Biochemist: The target is a ferric uptake regulator family protein from Lachnospiraceae, with this sequence: MSQEERLQEIMKRLKENGYRITSQRKMLLEVILGNEHSSCKEIYFAAKQIDKKLGIATVYRTVQLLEDLELVKKEMAVQL

The starting binder is a nanobody, numbered sequentially along its chain: QVQLVESGGGSVQAGGSLRLSCAASGSTSGIIITGWYRQAPGKQRELVAAILIAGGTYYADFVKGRFTISRDNAKNTVYLQMNSLKPEDTAVYYCKAISNDRSSPRRLQDYWGQGTQVTVSS

This is the structural model for those sequences.
């Protein structure tokens, strides 16, 4: 499955669960997909280079949401 | 390690076009974000455009509609097509890659090219 196909599947699952897909959320999902083994802090620093207004709490909430929906591996949130 | 080599800069009249290329070599499979930045004299380096792992593209407000970022994965090359150039676009343009190259597990690495000069005369 390509990363494009995976992104579309994740976005479909989020929409089905009542979540809005903003451009910031879509950008963040792409960064997360490239870095499932990186910490939330590393994901934040990479994504912030694209959107300087991004808050770290948004990254943590998004990763937690994806873990709760079983769309990514749980270990991401515990990596520092 | 990732090496980035920019090309395609030069001098052009206002209203003209240039196409910048950023060729990546080395351990390129870990690249998650490739972006173009620019720095004009006396200014800070600023994001121009980025392309992400699933193909999403993002543009700074000042360039939307005039520039297009694209990628050729077979050549490991990212392009910036710059149309309708203005004197204000004069700057050194830098390619940047962010990679999870795994030589330092769970860490992202930033790589920069040396830059290519773009000069737009009125």

How does it sit?

Structural biologist: Its CDR2 lies against the target's helical residues Gln3, Leu7, Met27, Glu30 and Ile50. CDR1 and CDR3 meet the target's Gly34, loop residues Asn35 and His37, and a helix carrying Glu42, Ala46 and Gln49. All the structures and binding outcomes here are predicted rather than measured.

Biochemist: Each round makes substitutions in the parent sequence, the best binder so far. Is predicted binding lower or higher after Ala50 to Met with Ala54 to Asn?

Structural biologist: Much lower, so the parent stays. The binder's Ala50 only grazes the target's Ile50, while Ala54 nestles among the target's Gln3, Leu7 and Glu30. The variant has no reliable pose. Crowding is plausible, but either substitution could be responsible.

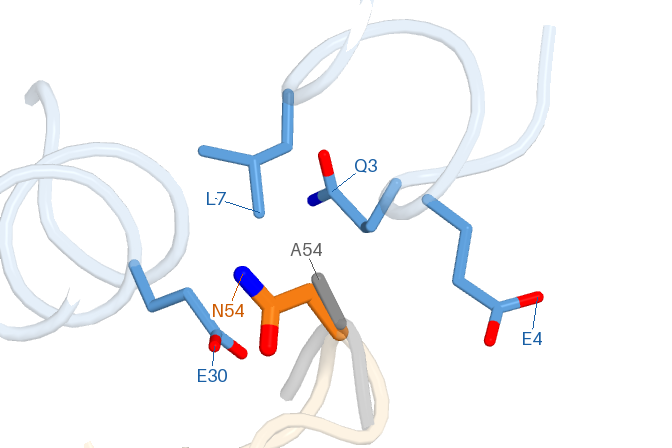
Ala54 to Asn, overlaid on the parent's pose near target Gln3, Leu7 and Glu30, with the old side chain gray, the new one orange and target residues blue. Only one of the repeated predictions is pictured each time, with dashes for its possible hydrogen bonds; some don't hold up in repeat predictions, and the text doesn't count them.

Biochemist: Is Gly56 to Ser with Leu108 to Asn a predicted downgrade?

Structural biologist: No, an upgrade, and both carry forward. Gly56 bonds to the target's Glu30 through its backbone, whereas serine offers a side-chain hydrogen bond. Leu108 rests against the target's Asn35 and Glu42; asparagine hydrogen-bonds to Asn35 and keeps the backbone bond to Glu42. Some binder contacts around the target's Gly34 and Asn35 disappear. Both substitutions seem suited to their polar neighbours, though their effects cannot be separated.

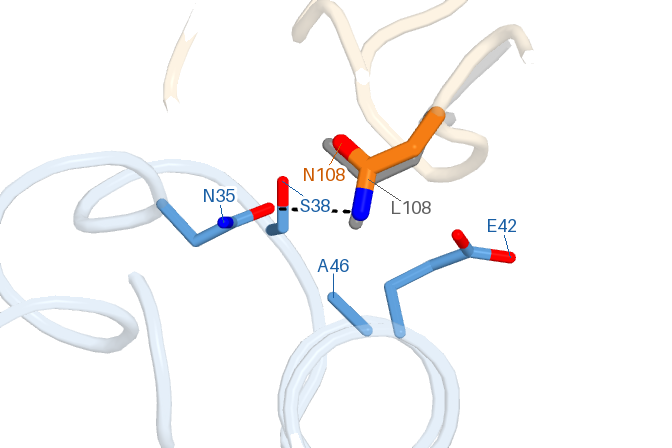
Leu108 to Asn, with target Asn35, Ser38, Glu42 and Ala46.

Biochemist: Is Ile32 to Asn with Ser56 to Pro likely to hurt the interaction?

Structural biologist: Yes, it is predicted to hurt badly, and both are dropped. In the parent, Ile32 touches the target's Gly34 and Ser56 bonds to its Glu30; the variant finds no dependable placement. Proline donates no hydrogen bond and restricts the backbone, which could matter, but the asparagine may contribute too.

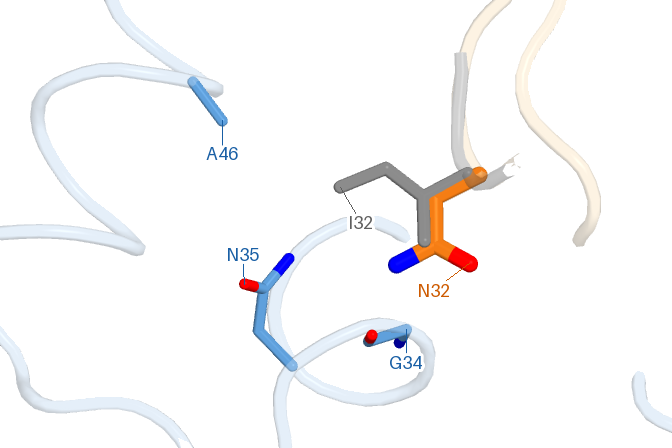
Ile32 to Asn, overlaid on the parent's pose near target Gly34, Asn35 and Ala46.

Biochemist: Would Asn108 to Met compromise the binder's hold?

Structural biologist: Yes, severely in the prediction, so asparagine stays. Methionine lies against the target's Asn35, Glu42 and Ala46, but the hydrogen bonds from this position vanish. The binder's Asn100 also switches its bond from target Ser38 to Gly34. Nonpolar contact appears a poor replacement for hydrogen bonding here.

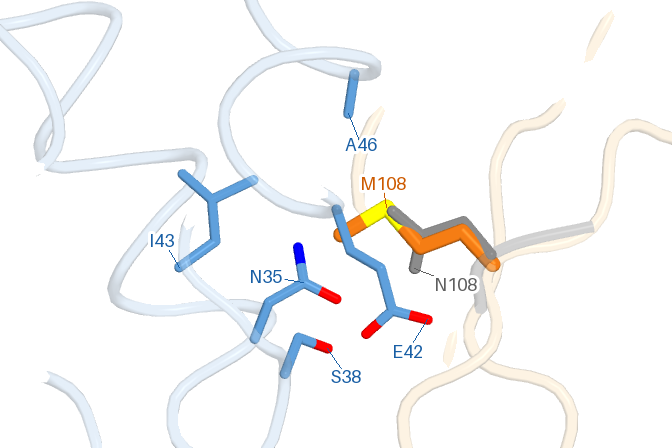
Asn108 to Met, with target Asn35, Glu42 and Ala46.

Biochemist: Is Ile32 to His expected to enhance or reduce affinity?

Structural biologist: It is expected to enhance it, and joins the parent sequence. Histidine keeps isoleucine's contact with the target's Gly34 and adds a hydrogen bond to its Asn35, probably because the ring combines a packing surface with polar nitrogens. The binder's Pro105 also gains contact with target Gln79, and its Arg106 forms a backbone-to-backbone bond with target His37.

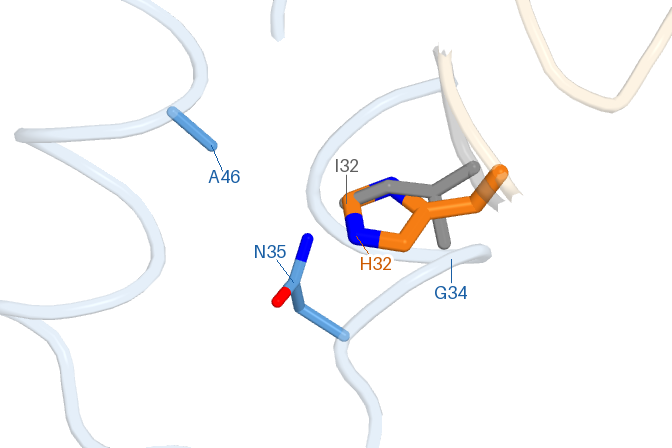
Ile32 to His, with target Gly34, Asn35 and Ala46.

Biochemist: Is modelled binding lower or higher after Asn108 to Tyr?

Structural biologist: Far lower, and asparagine is retained. Its bonds to the target's Asn35 and Glu42 give way to a complex that cannot be placed with confidence. Tyrosine can hydrogen-bond, but its ring may be too bulky and its hydroxyl too far out.

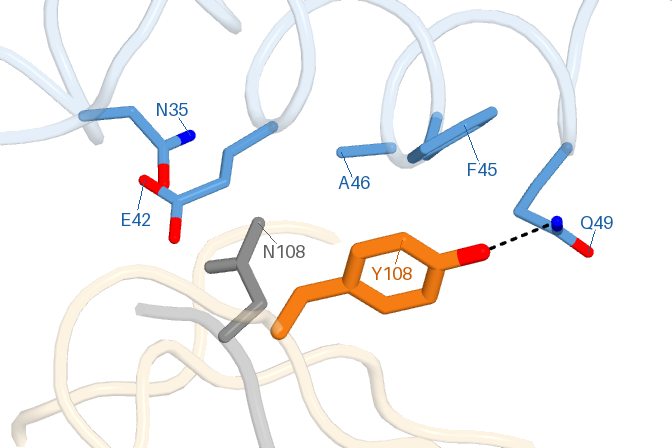
Asn108 to Tyr, with target Asn35, Glu42, Phe45 and Ala46.

Biochemist: Should Pro105 to Phe count as a downgrade?

Structural biologist: No, the prediction is essentially a lateral move, so the parent stands. Proline touches the target's Gln79, while phenylalanine finds no lasting partner, and the backbone-to-backbone bond between binder Arg106 and target His37 goes. Those contacts seem dispensable.

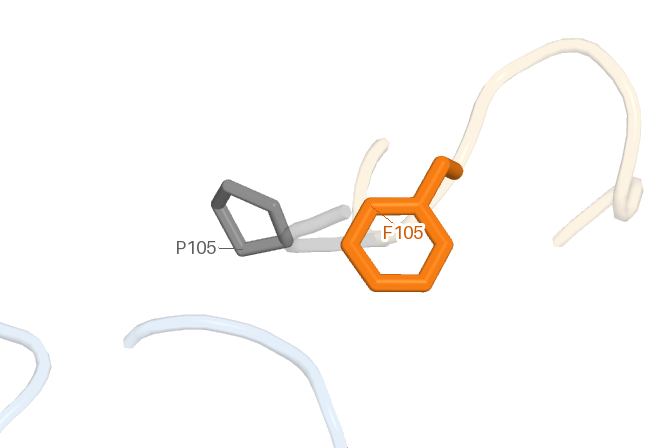
Pro105 to Phe, with the earlier binder overlaid on the new pose and no target residue close enough to draw.

Biochemist: Is Arg106 to Gln likely to harm the interaction?

Structural biologist: Yes, harm is predicted, and it is not kept. Arginine lies against the target's His37 and bonds through its backbone to Ser38. Glutamine merely brushes the target's His37, Ser38 and Glu42, and the binder's Pro105 loses target Gln79. The shorter side chain may support this loop contact less well.

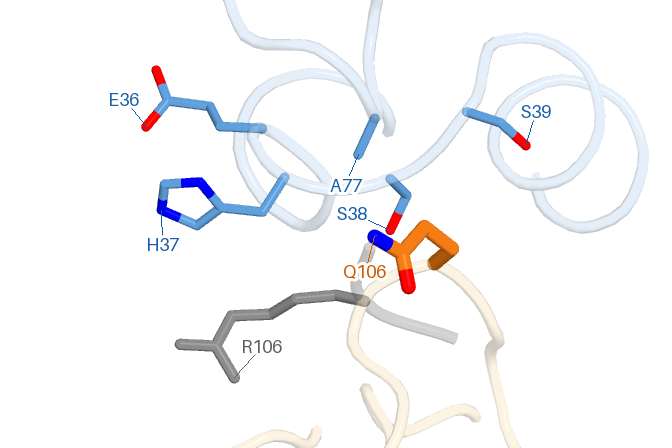
Arg106 to Gln, with target Glu36, His37 and Ser38.

Biochemist: Would His32 to Gln loosen the hold?

Structural biologist: Yes, the predicted loss is large, so histidine remains. It touches the target's Gly34 and bonds to Asn35, whereas the glutamine variant has no trustworthy pose. Polarity alone seems insufficient; the ring's shape and rigidity may matter.

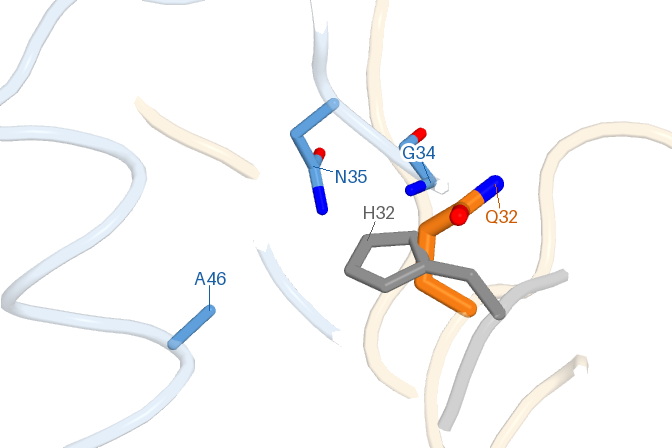
His32 to Gln, with target Gly34, Asn35 and Ala46.

Biochemist: Is Ile98 to Thr with Arg106 to Tyr expected to raise or reduce affinity?

Structural biologist: They are expected to raise it, and both enter the parent sequence. Ile98 scarcely reaches the target's Gln49, while threonine hydrogen-bonds to it. Tyrosine keeps arginine's contact with the target's His37, though not its backbone bonds. The binder's Ala50 now meets target Ile50, and its Pro105 leaves target Gln79. A hydroxyl facing an amide and a ring facing histidine are both sensible pairings, but neither can take sole credit.

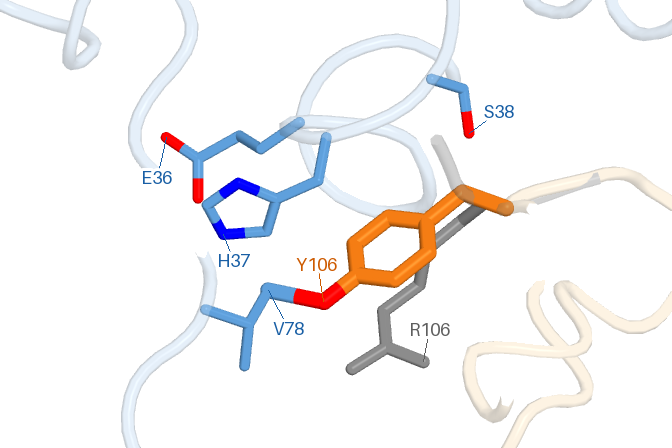
Arg106 to Tyr, with target Glu36, His37 and Ser38.

Biochemist: Is predicted binding lower or higher after Lys96 to His with Arg102 to Gln?

Structural biologist: Lower, so neither is adopted. Histidine bonds to the target's Gln49 as lysine does, and the binder's position 102 has no consistent contact either way. The contacts do not explain this result, although both substitutions remove positive charge.

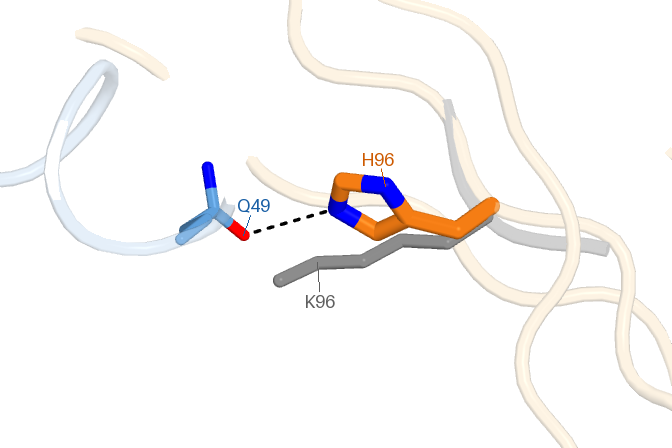
Lys96 to His, with target Gln49.

Biochemist: Is Pro105 to Gly a step down from the parent?

Structural biologist: No, a predicted step up, and it carries forward. Neither residue makes steady contact with the target in this background, but the binder's Asn108 gains a hydrogen bond to target Glu42. Glycine's flexibility may let CDR3 settle better, a freedom that phenylalanine would not give to the same degree.

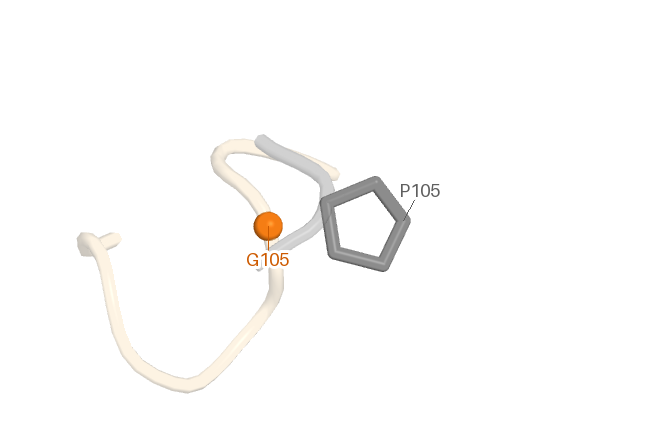
Pro105 to Gly, with no target residue close enough to draw.

Biochemist: Is Ala54 to Leu with Thr98 to Leu likely to hurt?

Structural biologist: Yes, considerably in the model, and the parent is unchanged. Leu54 still touches the target's Gln3, Leu7 and Glu30 but loses alanine's backbone bond to Glu30. Leu98 trades the bond to target Gln49 for contact with Ala46. The binder's Ala50, Leu52 and Ile53 each lose contact as well, suggesting that CDR2 is displaced, though either leucine could be to blame.

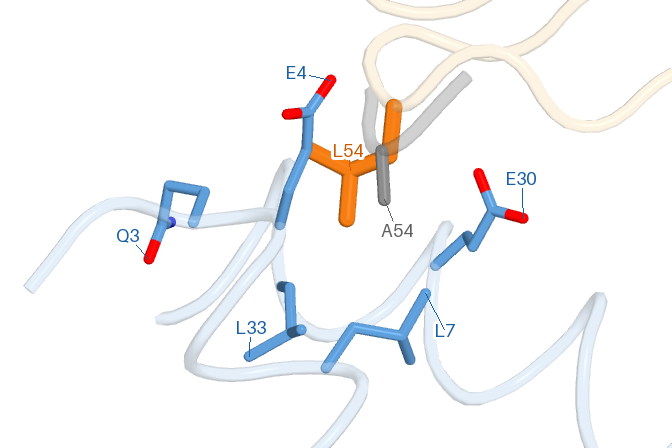
Ala54 to Leu, with target Gln3, Leu7, Glu30 and Leu33.

Biochemist: Would Ala54 to Tyr with Tyr106 to Asp compromise the hold?

Structural biologist: Yes, the computed hold is far weaker, so both are set aside. Tyr54 bonds to the target's Gln3 and reaches Glu4 and Leu33, but leaves Leu7. Asp106 keeps tyrosine's contacts with target His37 and Ser38. Elsewhere, binder Ile53 loses target Gln3, and binder Asn108 loses its bond to the backbone of target Glu42. Bulk at 54 or negative charge at 106 could be the cause.

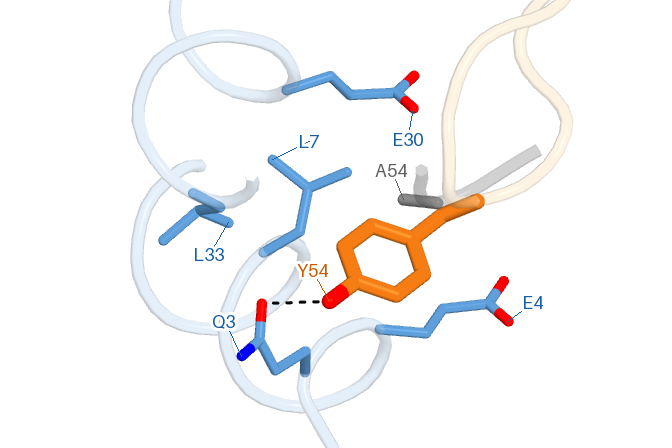
Ala54 to Tyr, with target Gln3, Glu4, Leu7, Glu30 and Leu33.

Biochemist: Is Asn108 to Asp expected to be affinity-enhancing or affinity-reducing?

Structural biologist: Reducing, by the prediction, and asparagine stays. Aspartate keeps the bond from its own backbone to the target's Glu42 but loses the side-chain bonds to Asn35 and Glu42. It is nearly the same shape, so the likely reasons are the missing amide donor and a negative charge beside that glutamate.

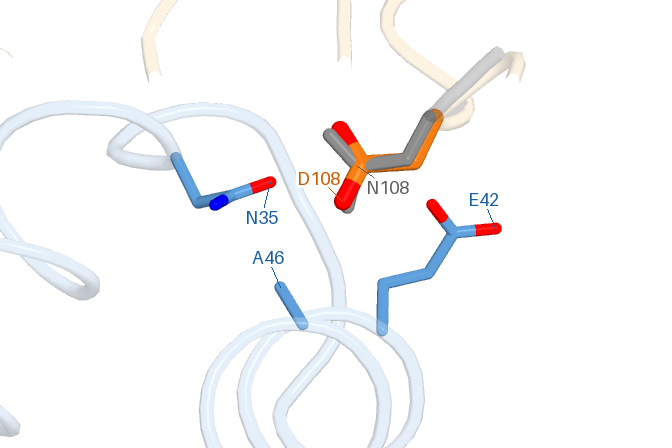
Asn108 to Asp, with target Asn35, Glu42 and Ala46.

Biochemist: Is modelled binding lower or higher after Ser56 to Val?

Structural biologist: Much lower, so serine is kept. Valine presses against the target's Lys26 and Glu30 without serine's hydrogen bond to Glu30. The binder's Ala54 loses its packing against target Glu30, and its Tyr58 loses target Met27. A branched, nonpolar side chain appears to unseat the neighbouring CDR2 residues.

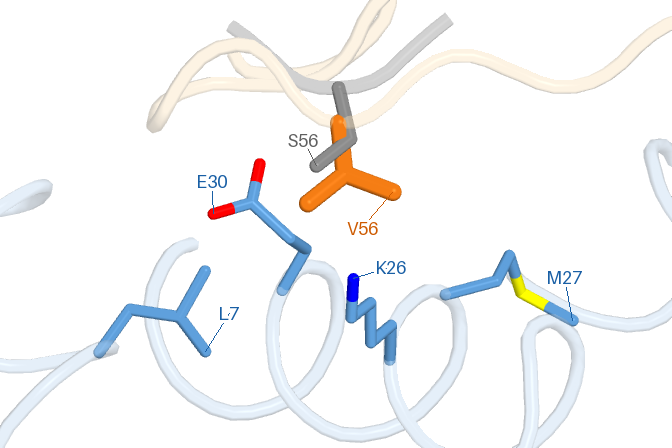
Ser56 to Val, with target Leu7, Lys26, Met27 and Glu30.

Biochemist: Which design comes out best overall?

Structural biologist: The one carrying His32, Ser56, Thr98, Gly105, Tyr106 and Asn108. It is predicted to bind far better than the start, with a confidently modelled interface. Its sequence is: QVQLVESGGGSVQAGGSLRLSCAASGSTSGIHITGWYRQAPGKQRELVAAILIAGSTYYADFVKGRFTISRDNAKNTVYLQMNSLKPEDTAVYYCKATSNDRSSGYRNQDYWGQGTQVTVSS

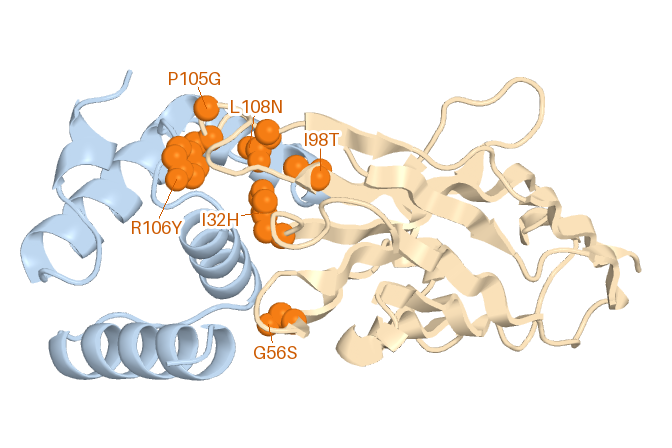
The final complex, with the target pale blue, the binder pale orange and the side chains that differ from the start as orange spheres.

Biochemist: What does this target want from a binder?

Structural biologist: The predictions favor a compact CDR2 around the target's Glu30, with alanine at binder position 54 and serine at 56. The binder's Leu52 and Tyr58 cover target Met27 and Ile50, though neither is varied here. At the target's Gly34 and Asn35 they favor histidine at 32, and between target Asn35 and Glu42 a small, neutral amide at 108. The target's Gln49 takes hydrogen bonds from the binder's Tyr37, Lys96 and Thr98. Its His37 seems to suit a broad side chain such as tyrosine at 106, with flexible glycine just before it.

They disfavor methionine, tyrosine or aspartate at binder position 108, valine at 56, and glutamine at 32 or 106. Larger residues at 54 also look risky, although each comes with a second substitution. Overall, the predictions favor well-placed hydrogen bonds over added bulk.